# Nanobody substitutions against the UPF0235 protein J7497_12175

The target is J7497_12175, a bacterial protein of the UPF0235 family; the sequence used may be a single domain of it.

Target sequence: MAHENIRGNILNVRVTPRASSNRIQVIEQPDGTQLIRVYVTVPPEDGKANDAVIKLLAKELDIAQSSLTILSGHTSRNKKIRML

Starting nanobody (VHH): QVQLQESGGGLVQAGGSLRLSCAASGHTSSLKLIGWFRQAPGKEREFVGAIFVKLGLKSYADSVKDRFTISRDNAKNTVYLEMNNLKPEDTAVYYCAAVGPNHKGYSPRVDAYYWGQGTQVTVSS

Predicted structure:
């Protein structure tokens, strides 16, 4: 099992910008799916939150930033992110 | 440095359920990912699902995501695959696999890959 073999995995991400710390919480939903709460200290505007979200996810999952692609929600707190 | 042993395979009728276990032993505290692959006769090995150990994030292949569930028992160093509503096309040898850092000390950025021996799951129609 290599990281590159996990294809088509779509993360449902909820972003909280201007948080007190950078952190990630994975929440098990009642329907068996997961919501990934991502907290970043940066403000939300001009892609700053998106860049911080990608950096934090890559760090915590120990994968390359290029393995993460925002598929939808570029201007929304609710994002779908593909993990290659 | 890490050994993986699958168990729980067997013969089950379509629509039935099975739970597979993957017991990890050795230097397990640094494992990054633990998951499952399967291989049917004459087909390529395919990804089934995995759990990222640190965050608990789970990933599933589309063909199984509504029917299979991965869970982990940290106290037992065991990852489970709960398979429900089984279909004949789920028939395969199921392999546990894990990824962790190379502990030989020569290249700390190089991941090591570990595989179990496999457990047969046969779903009769």

The site combines a hydrophobic patch (target Leu11, Ile24, Ile36, Leu61 and Met83), acidic neighbours (Glu28, Glu60 and Asp62) and the N-terminal stretch around Ile6. Numbering runs sequentially along each chain, without an antibody scheme. All structures and outcomes here are a model's predictions, not laboratory measurements.

Each step makes substitutions in the template, the best nanobody so far, and is compared with it.

## Step 1

Val53→Leu + Asn102→Gly outperforms the starting design in silico, and the variant becomes the template. Neither position, in CDR2 and CDR3 respectively, holds a consistent target contact before or after. The nanobody settles differently, and its Lys58 gains a backbone hydrogen bond to target Asn9. Glycine may let CDR3 bend more favorably, but the two substitutions cannot be separated.

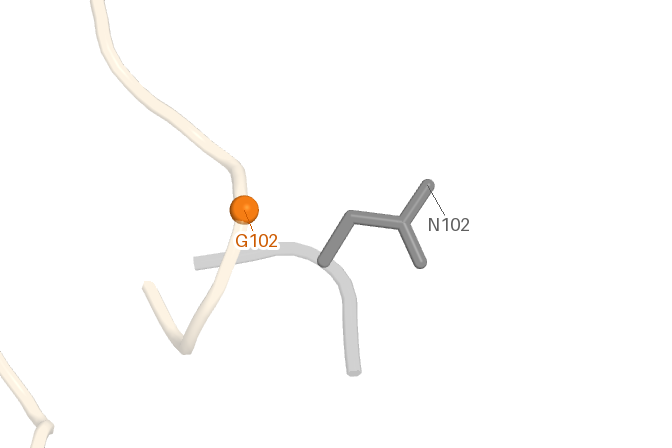
Asn102→Gly, with the old side chain gray and the new one orange; target residues, blue in the close-ups, are too distant to appear here. The close-ups each come from a single predicted structure, whose polar contacts are dashed; the text follows the consensus of the predictions, so the two can differ.

## Step 2

Leu55→Lys + Ser59→Tyr + Tyr106→Met scores far below the template and is dropped. The model cannot place this variant reliably. In the template, CDR2 Leu55 rests against target Ile24 and Leu61, Ser59 hydrogen-bonds to the backbone of target Arg7, and CDR3 Tyr106 meets target Ala64. A charge on the hydrophobic patch or a bulky ring replacing the small serine could each be costly.

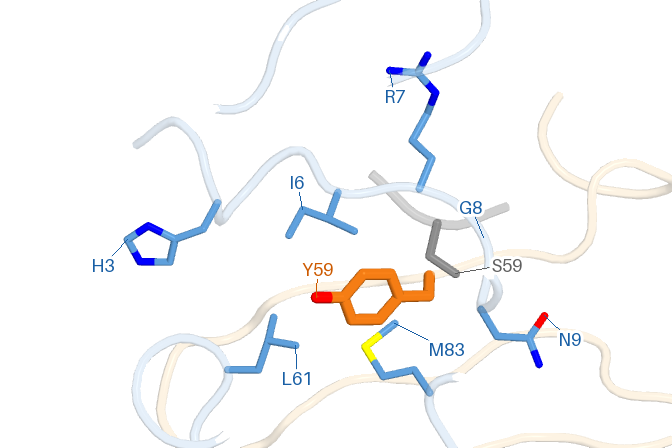
Ser59→Tyr, with target residues including Ile6, Arg7, Asn9 and Met83.

## Step 3

With Phe52→Met + Val110→Thr, predicted affinity is lower, so the template stays. CDR2 Phe52 lies against target Leu61 and Met83; methionine keeps Met83 but trades Leu61 for Ile6. In CDR3, threonine loses the contact Val110 made with target Glu4. The binding position moves, and the bond from binder Lys58 to target Asn9 disappears. A flexible chain may fill this spot less well than a flat ring, although either substitution could contribute.

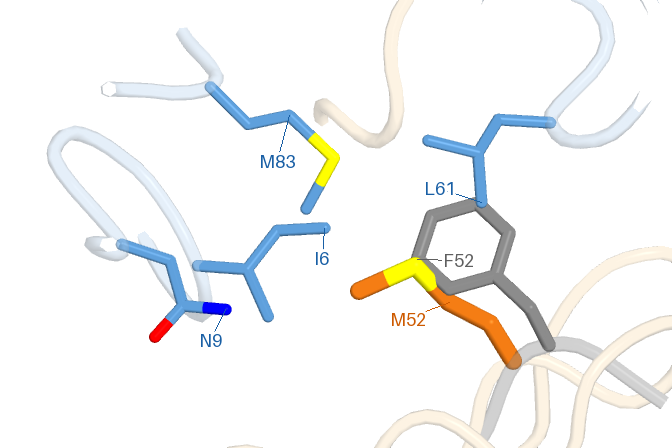
Phe52→Met, with target Ile6, Asn9, Leu61 and Met83.

## Step 4

Leu55→Phe + Leu57→Asn + Tyr113→Phe underperforms badly in silico and is discarded. No trustworthy binding arrangement emerges. In the template, CDR2 Leu57 nestles among target Leu11, Ile36, Leu61 and Met83, where a polar amide would find few partners. That is a plausible cause, though phenylalanine at 55 may also crowd target Ile24 and Leu61. CDR3 Tyr113 only grazes target Ile6 beforehand.

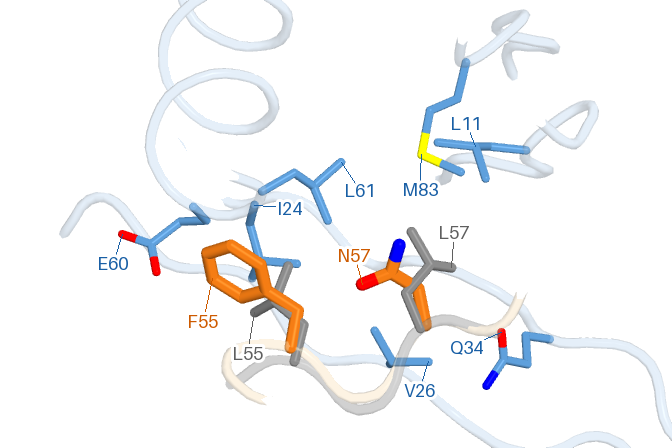
Leu57→Asn and Leu55→Phe laid onto the template's pose, with target residues including Leu11, Ile24, Leu61 and Met83.

## Step 5

Leu55→Ile + Lys104→Ala scores above the template and replaces it. Isoleucine keeps target Ile24 and Leu61 and adds Val26, suggesting that its branched shape suits this edge of the patch. In CDR3, Lys104 only brushed target Asp62, while alanine lightly meets Asp62, Ile63 and Ala64. Framework Glu44 also gains a hydrogen bond to target His3. The improvement belongs to the pair.

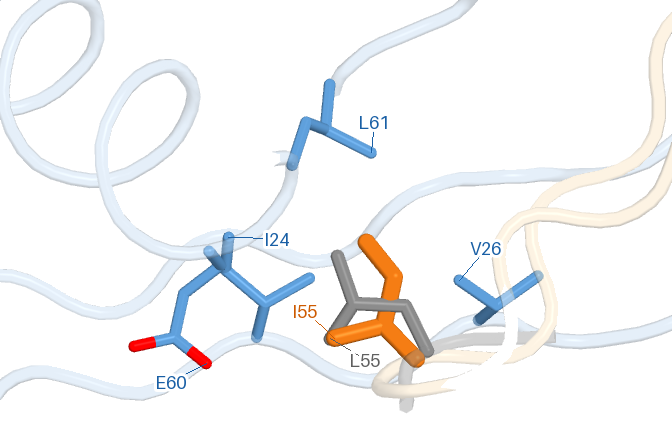
Leu55→Ile, with target Ile24, Val26, Glu60 and Leu61.

## Step 6

Ser107→Tyr leaves predicted affinity about the same and is not adopted. The CDR3 serine has no regular partner, whereas tyrosine reaches target Ile6, and binder Trp115 picks up target Ala2. However, binder Lys32 loses its hydrogen bond to the backbone of target Asp62, and binder Glu44 lets go of target His3. The gains and losses appear to cancel.

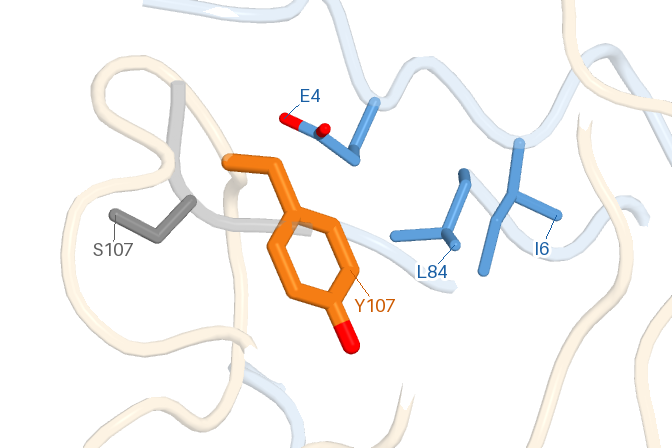
Ser107→Tyr, with target Glu4, Ile6 and Leu84.

## Step 7

Tyr106→Pro scores level with the template, which is retained. By now this CDR3 tyrosine makes no lasting target contact, and proline sits against target Met83 and Leu84. Its compact nonpolar ring suits those neighbours, yet the added contact brings no clear benefit on its own.

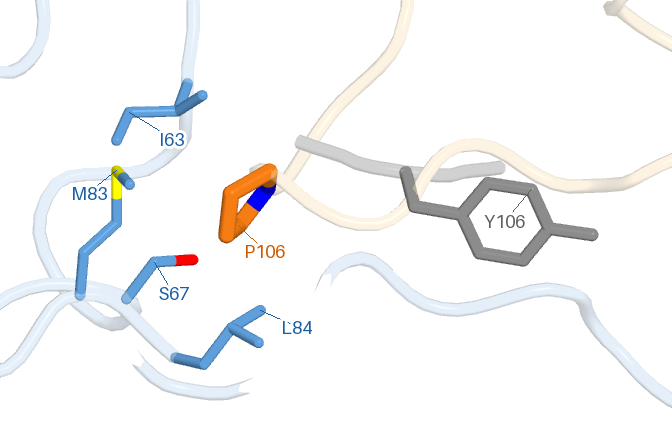
Tyr106→Pro, with the old binder laid onto the new pose beside target Ile63, Ser67, Met83 and Leu84.

## Step 8

Gly102→Ala underperforms in silico and is set aside. In the template, this CDR3 glycine makes a backbone hydrogen bond to target Asp62; with alanine the bond is gone and the nanobody repositions. Binder Lys32 swaps its bond to that aspartate's backbone for a salt bridge, and framework contacts with target His3 and Glu4 are lost. Even a methyl group seems to disturb the loop shape that glycine allows.

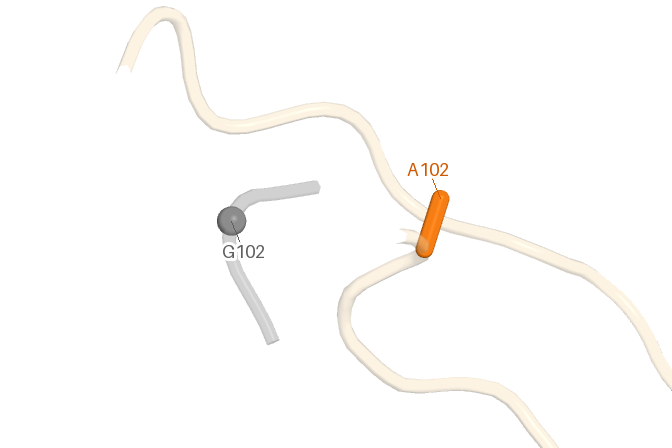
Gly102→Ala, with the old binder laid onto the new pose and no target residue near enough to draw.

## Step 9

Predicted affinity falls with Lys58→Arg + Tyr106→Trp, and neither is kept. In CDR2, arginine preserves lysine's salt bridge to target Glu28 and backbone hydrogen bond to target Gln34. Tryptophan reaches target Ile6, where tyrosine had no partner. Elsewhere, binder Ile55 loses target Ile24 and binder Glu44 loses target His3, so the extra bulk of one or both residues may unsettle the fit.

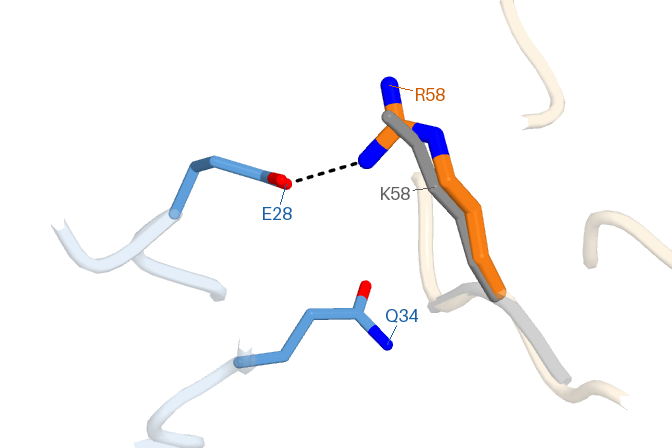
Lys58→Arg, with target Glu28 and Gln34.

## Step 10

Ser107→Lys scores far below the template and is rejected. Neither residue engages the target consistently, but the nanobody moves much as in step 8, losing the bond from its Lys32 to the target Asp62 backbone and framework contacts with target His3 and Glu4. Since tyrosine was tolerated here, charge is a likelier problem than size. The contacts do not explain why the drop is so large.

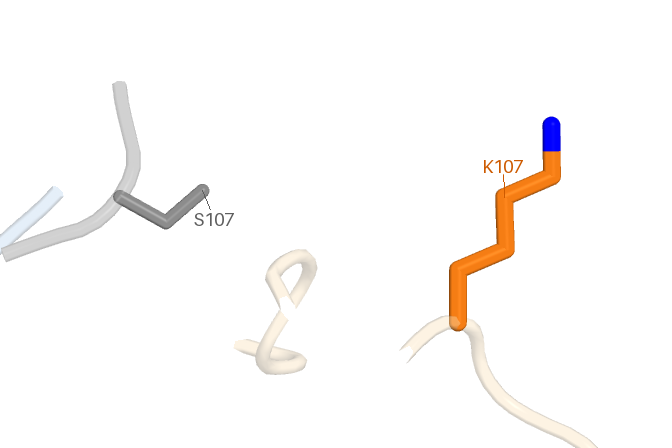
Ser107→Lys, with the old binder laid onto the new pose and no target residue within drawing range.

## Step 11

For Ala50→Tyr + Lys54→Ile, both in CDR2, predicted affinity is much lower, and the template stands. Alanine only skims target Ile6, while tyrosine presses against Ile6 and Met83. Isoleucine gives up the salt bridge from Lys54 to target Glu60. The nanobody is displaced, and its Ile55 loses target Ile24. Crowding by the ring, the missing charge pair, or both could be responsible.

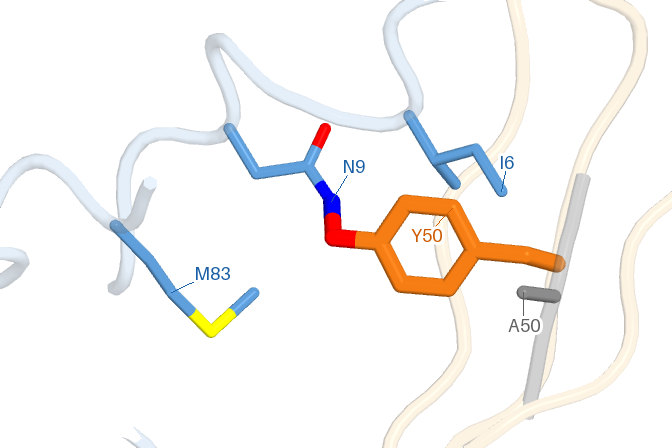
Ala50→Tyr, with target Ile6, Asn9 and Met83.

## Step 12

Pro101→Arg + Tyr106→Pro + Ser107→Tyr outperforms the template in silico, and all three CDR3 substitutions carry forward. Arg101, like the proline before it, only grazes target Asp62. Where the old residues had no partners, Pro106 lightly meets target Ser67 and Leu84, and Tyr107 lies against target Asn5. Those two were each neutral alone, so the gain may come from arginine's charge near an acidic residue or from the combination reshaping the loop.

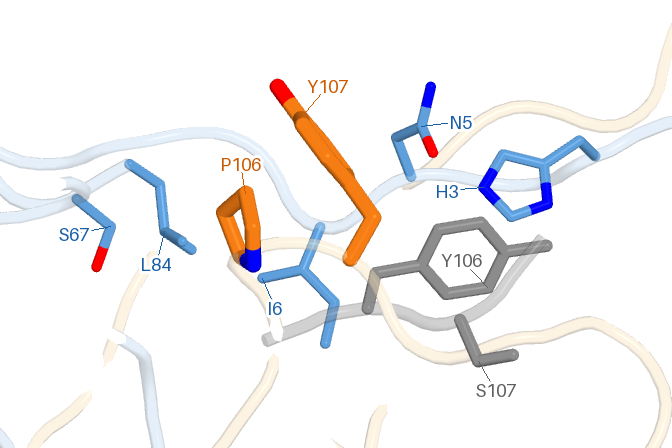
Tyr106→Pro and Ser107→Tyr, with the old binder laid onto the new pose and target residues including Asn5, Ile6, Ser67 and Leu84.

## Step 13

Phe52→Arg + Val110→Ala scores below the template and goes no further. Arginine keeps target Met83 but loses Leu61, and as the nanobody reorients, its Leu57 loses target Leu61 too. In CDR3, a faint contact from Val110 to target Ala2 gives way to one from alanine to Met1. As in step 3, phenylalanine seems better at covering Leu61, but both tests also alter position 110.

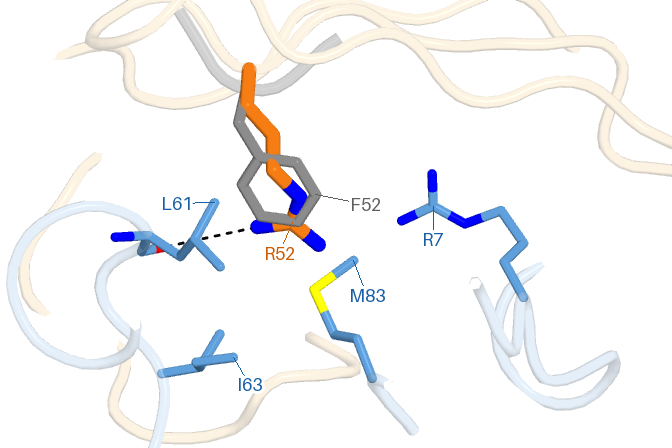
Phe52→Arg, with target Arg7, Leu61, Ile63 and Met83.

## Step 14

Gly105→Gln raises predicted affinity, giving a new template. The CDR3 residue itself stays marginal: glycine brushes target Ile63 and Ala64, glutamine Ile63 and Ser67. Nearby, however, binder Arg101 forms a salt bridge with target Asp62, and binder Pro106 closes onto target Ile63. Contacts with target Ile6, Arg7 and Asn9 from binder Leu33, Phe47 and Lys58 are lost. The benefit is probably indirect, with glutamine favoring a loop shape that positions its neighbours better.

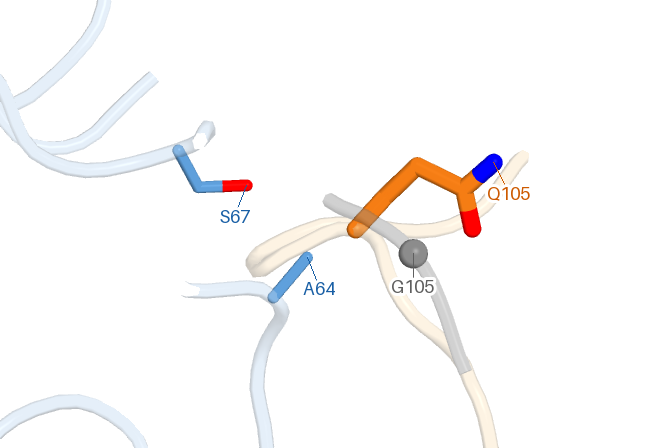
Gly105→Gln, with target Ala64 and Ser67.

## Step 15

Leu57→Ser + Gly102→Trp + Tyr107→Lys underperforms by a wide margin in silico and is abandoned. The model finds no dependable placement for it. In the template, Leu57 fills the hydrophobic patch, Gly102 bonds to target Asp62, and Tyr107 covers target Ile6 and Met83 while hydrogen-bonding to Asn9. Each substitution echoes an earlier setback (steps 4, 8 and 10), so none can be singled out.

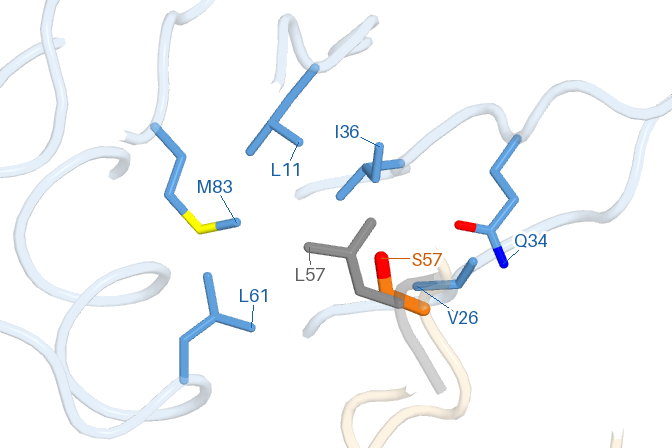
Leu57→Ser laid onto the template's pose, with target residues including Leu11, Ile36, Leu61 and Met83.

## Step 16

Arg109→Gly scores below the template and is not kept. This CDR3 arginine makes only glancing contact with target Met1, His3 and Glu4, and glycine makes none consistently. Further along the loop, binder Arg101 loses its salt bridge to target Asp62 and binder Pro106 loses target Ser67. Added flexibility may loosen the CDR3 shape that supports those contacts.

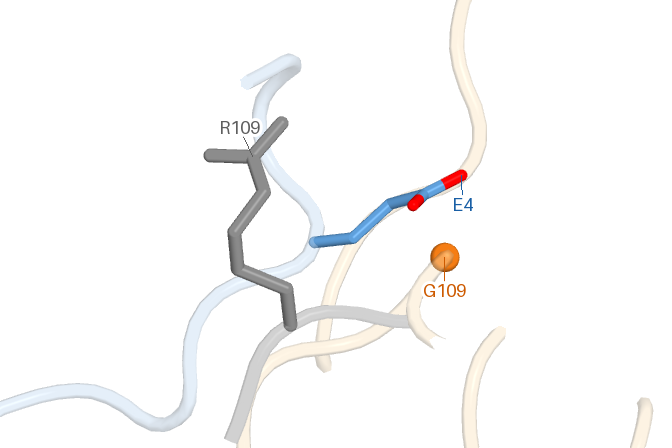
Arg109→Gly, with the old binder laid onto the new pose beside target Glu4.

## The resulting design

The best design is the template from step 14, carrying Val53→Leu + Leu55→Ile + Pro101→Arg + Asn102→Gly + Lys104→Ala + Gly105→Gln + Tyr106→Pro + Ser107→Tyr. It scores far above the starting nanobody, and its interface is modelled with confidence.

Final sequence: QVQLQESGGGLVQAGGSLRLSCAASGHTSSLKLIGWFRQAPGKEREFVGAIFLKIGLKSYADSVKDRFTISRDNAKNTVYLEMNNLKPEDTAVYYCAAVGRGHAQPYPRVDAYYWGQGTQVTVSS

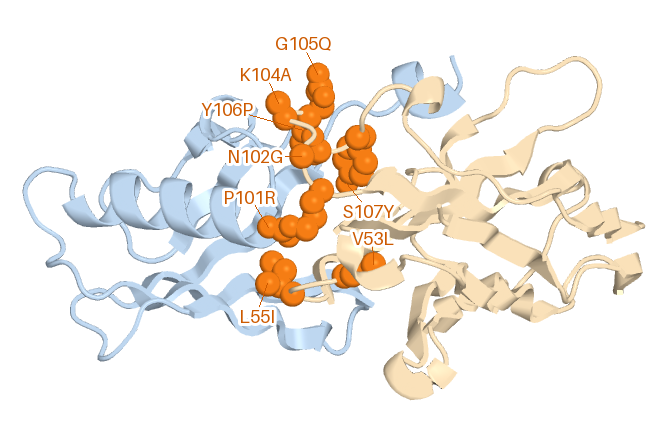
The final complex, with the target pale blue, the binder pale orange and side chains that differ from the start as orange spheres.

## What this target wants from a binder

The predictions favor a hydrophobic CDR2 centre: an aromatic ring at binder position 52 over target Leu61 and Met83, isoleucine at 55 against Ile24, Val26 and Leu61, and leucine at 57 among Leu11, Ile36, Leu61 and Met83. Much of this evidence comes from combined substitutions.

Around that centre, they favor positive side chains facing acidic ones. Binder Lys54 pairs with target Glu60, binder Lys58 with target Glu28, and binder Lys32 and Arg101 with target Asp62. The nanobody's own framework Asp62 pairs with target Arg7, and backbone hydrogen bonds tie binder Gly56 and Lys58 to target Gln34.

In CDR3, loop shape appears to matter as much as direct contact. Single substitutions support glycine at 102, glutamine at 105 and arginine at 109. In the final model, binder Ala104 bonds backbone to backbone with target Ala64, Pro106 lies against target Ile63, Ser67 and Met83, and Tyr107 engages target Ile6, Asn9 and Met83.

The predictions argue against a side chain at 102, lysine at 107 and glycine at 109. Less directly, they disfavor polar or charged residues in the hydrophobic centre, bulky rings at 50, 55 or 59, and removing the charge at 54.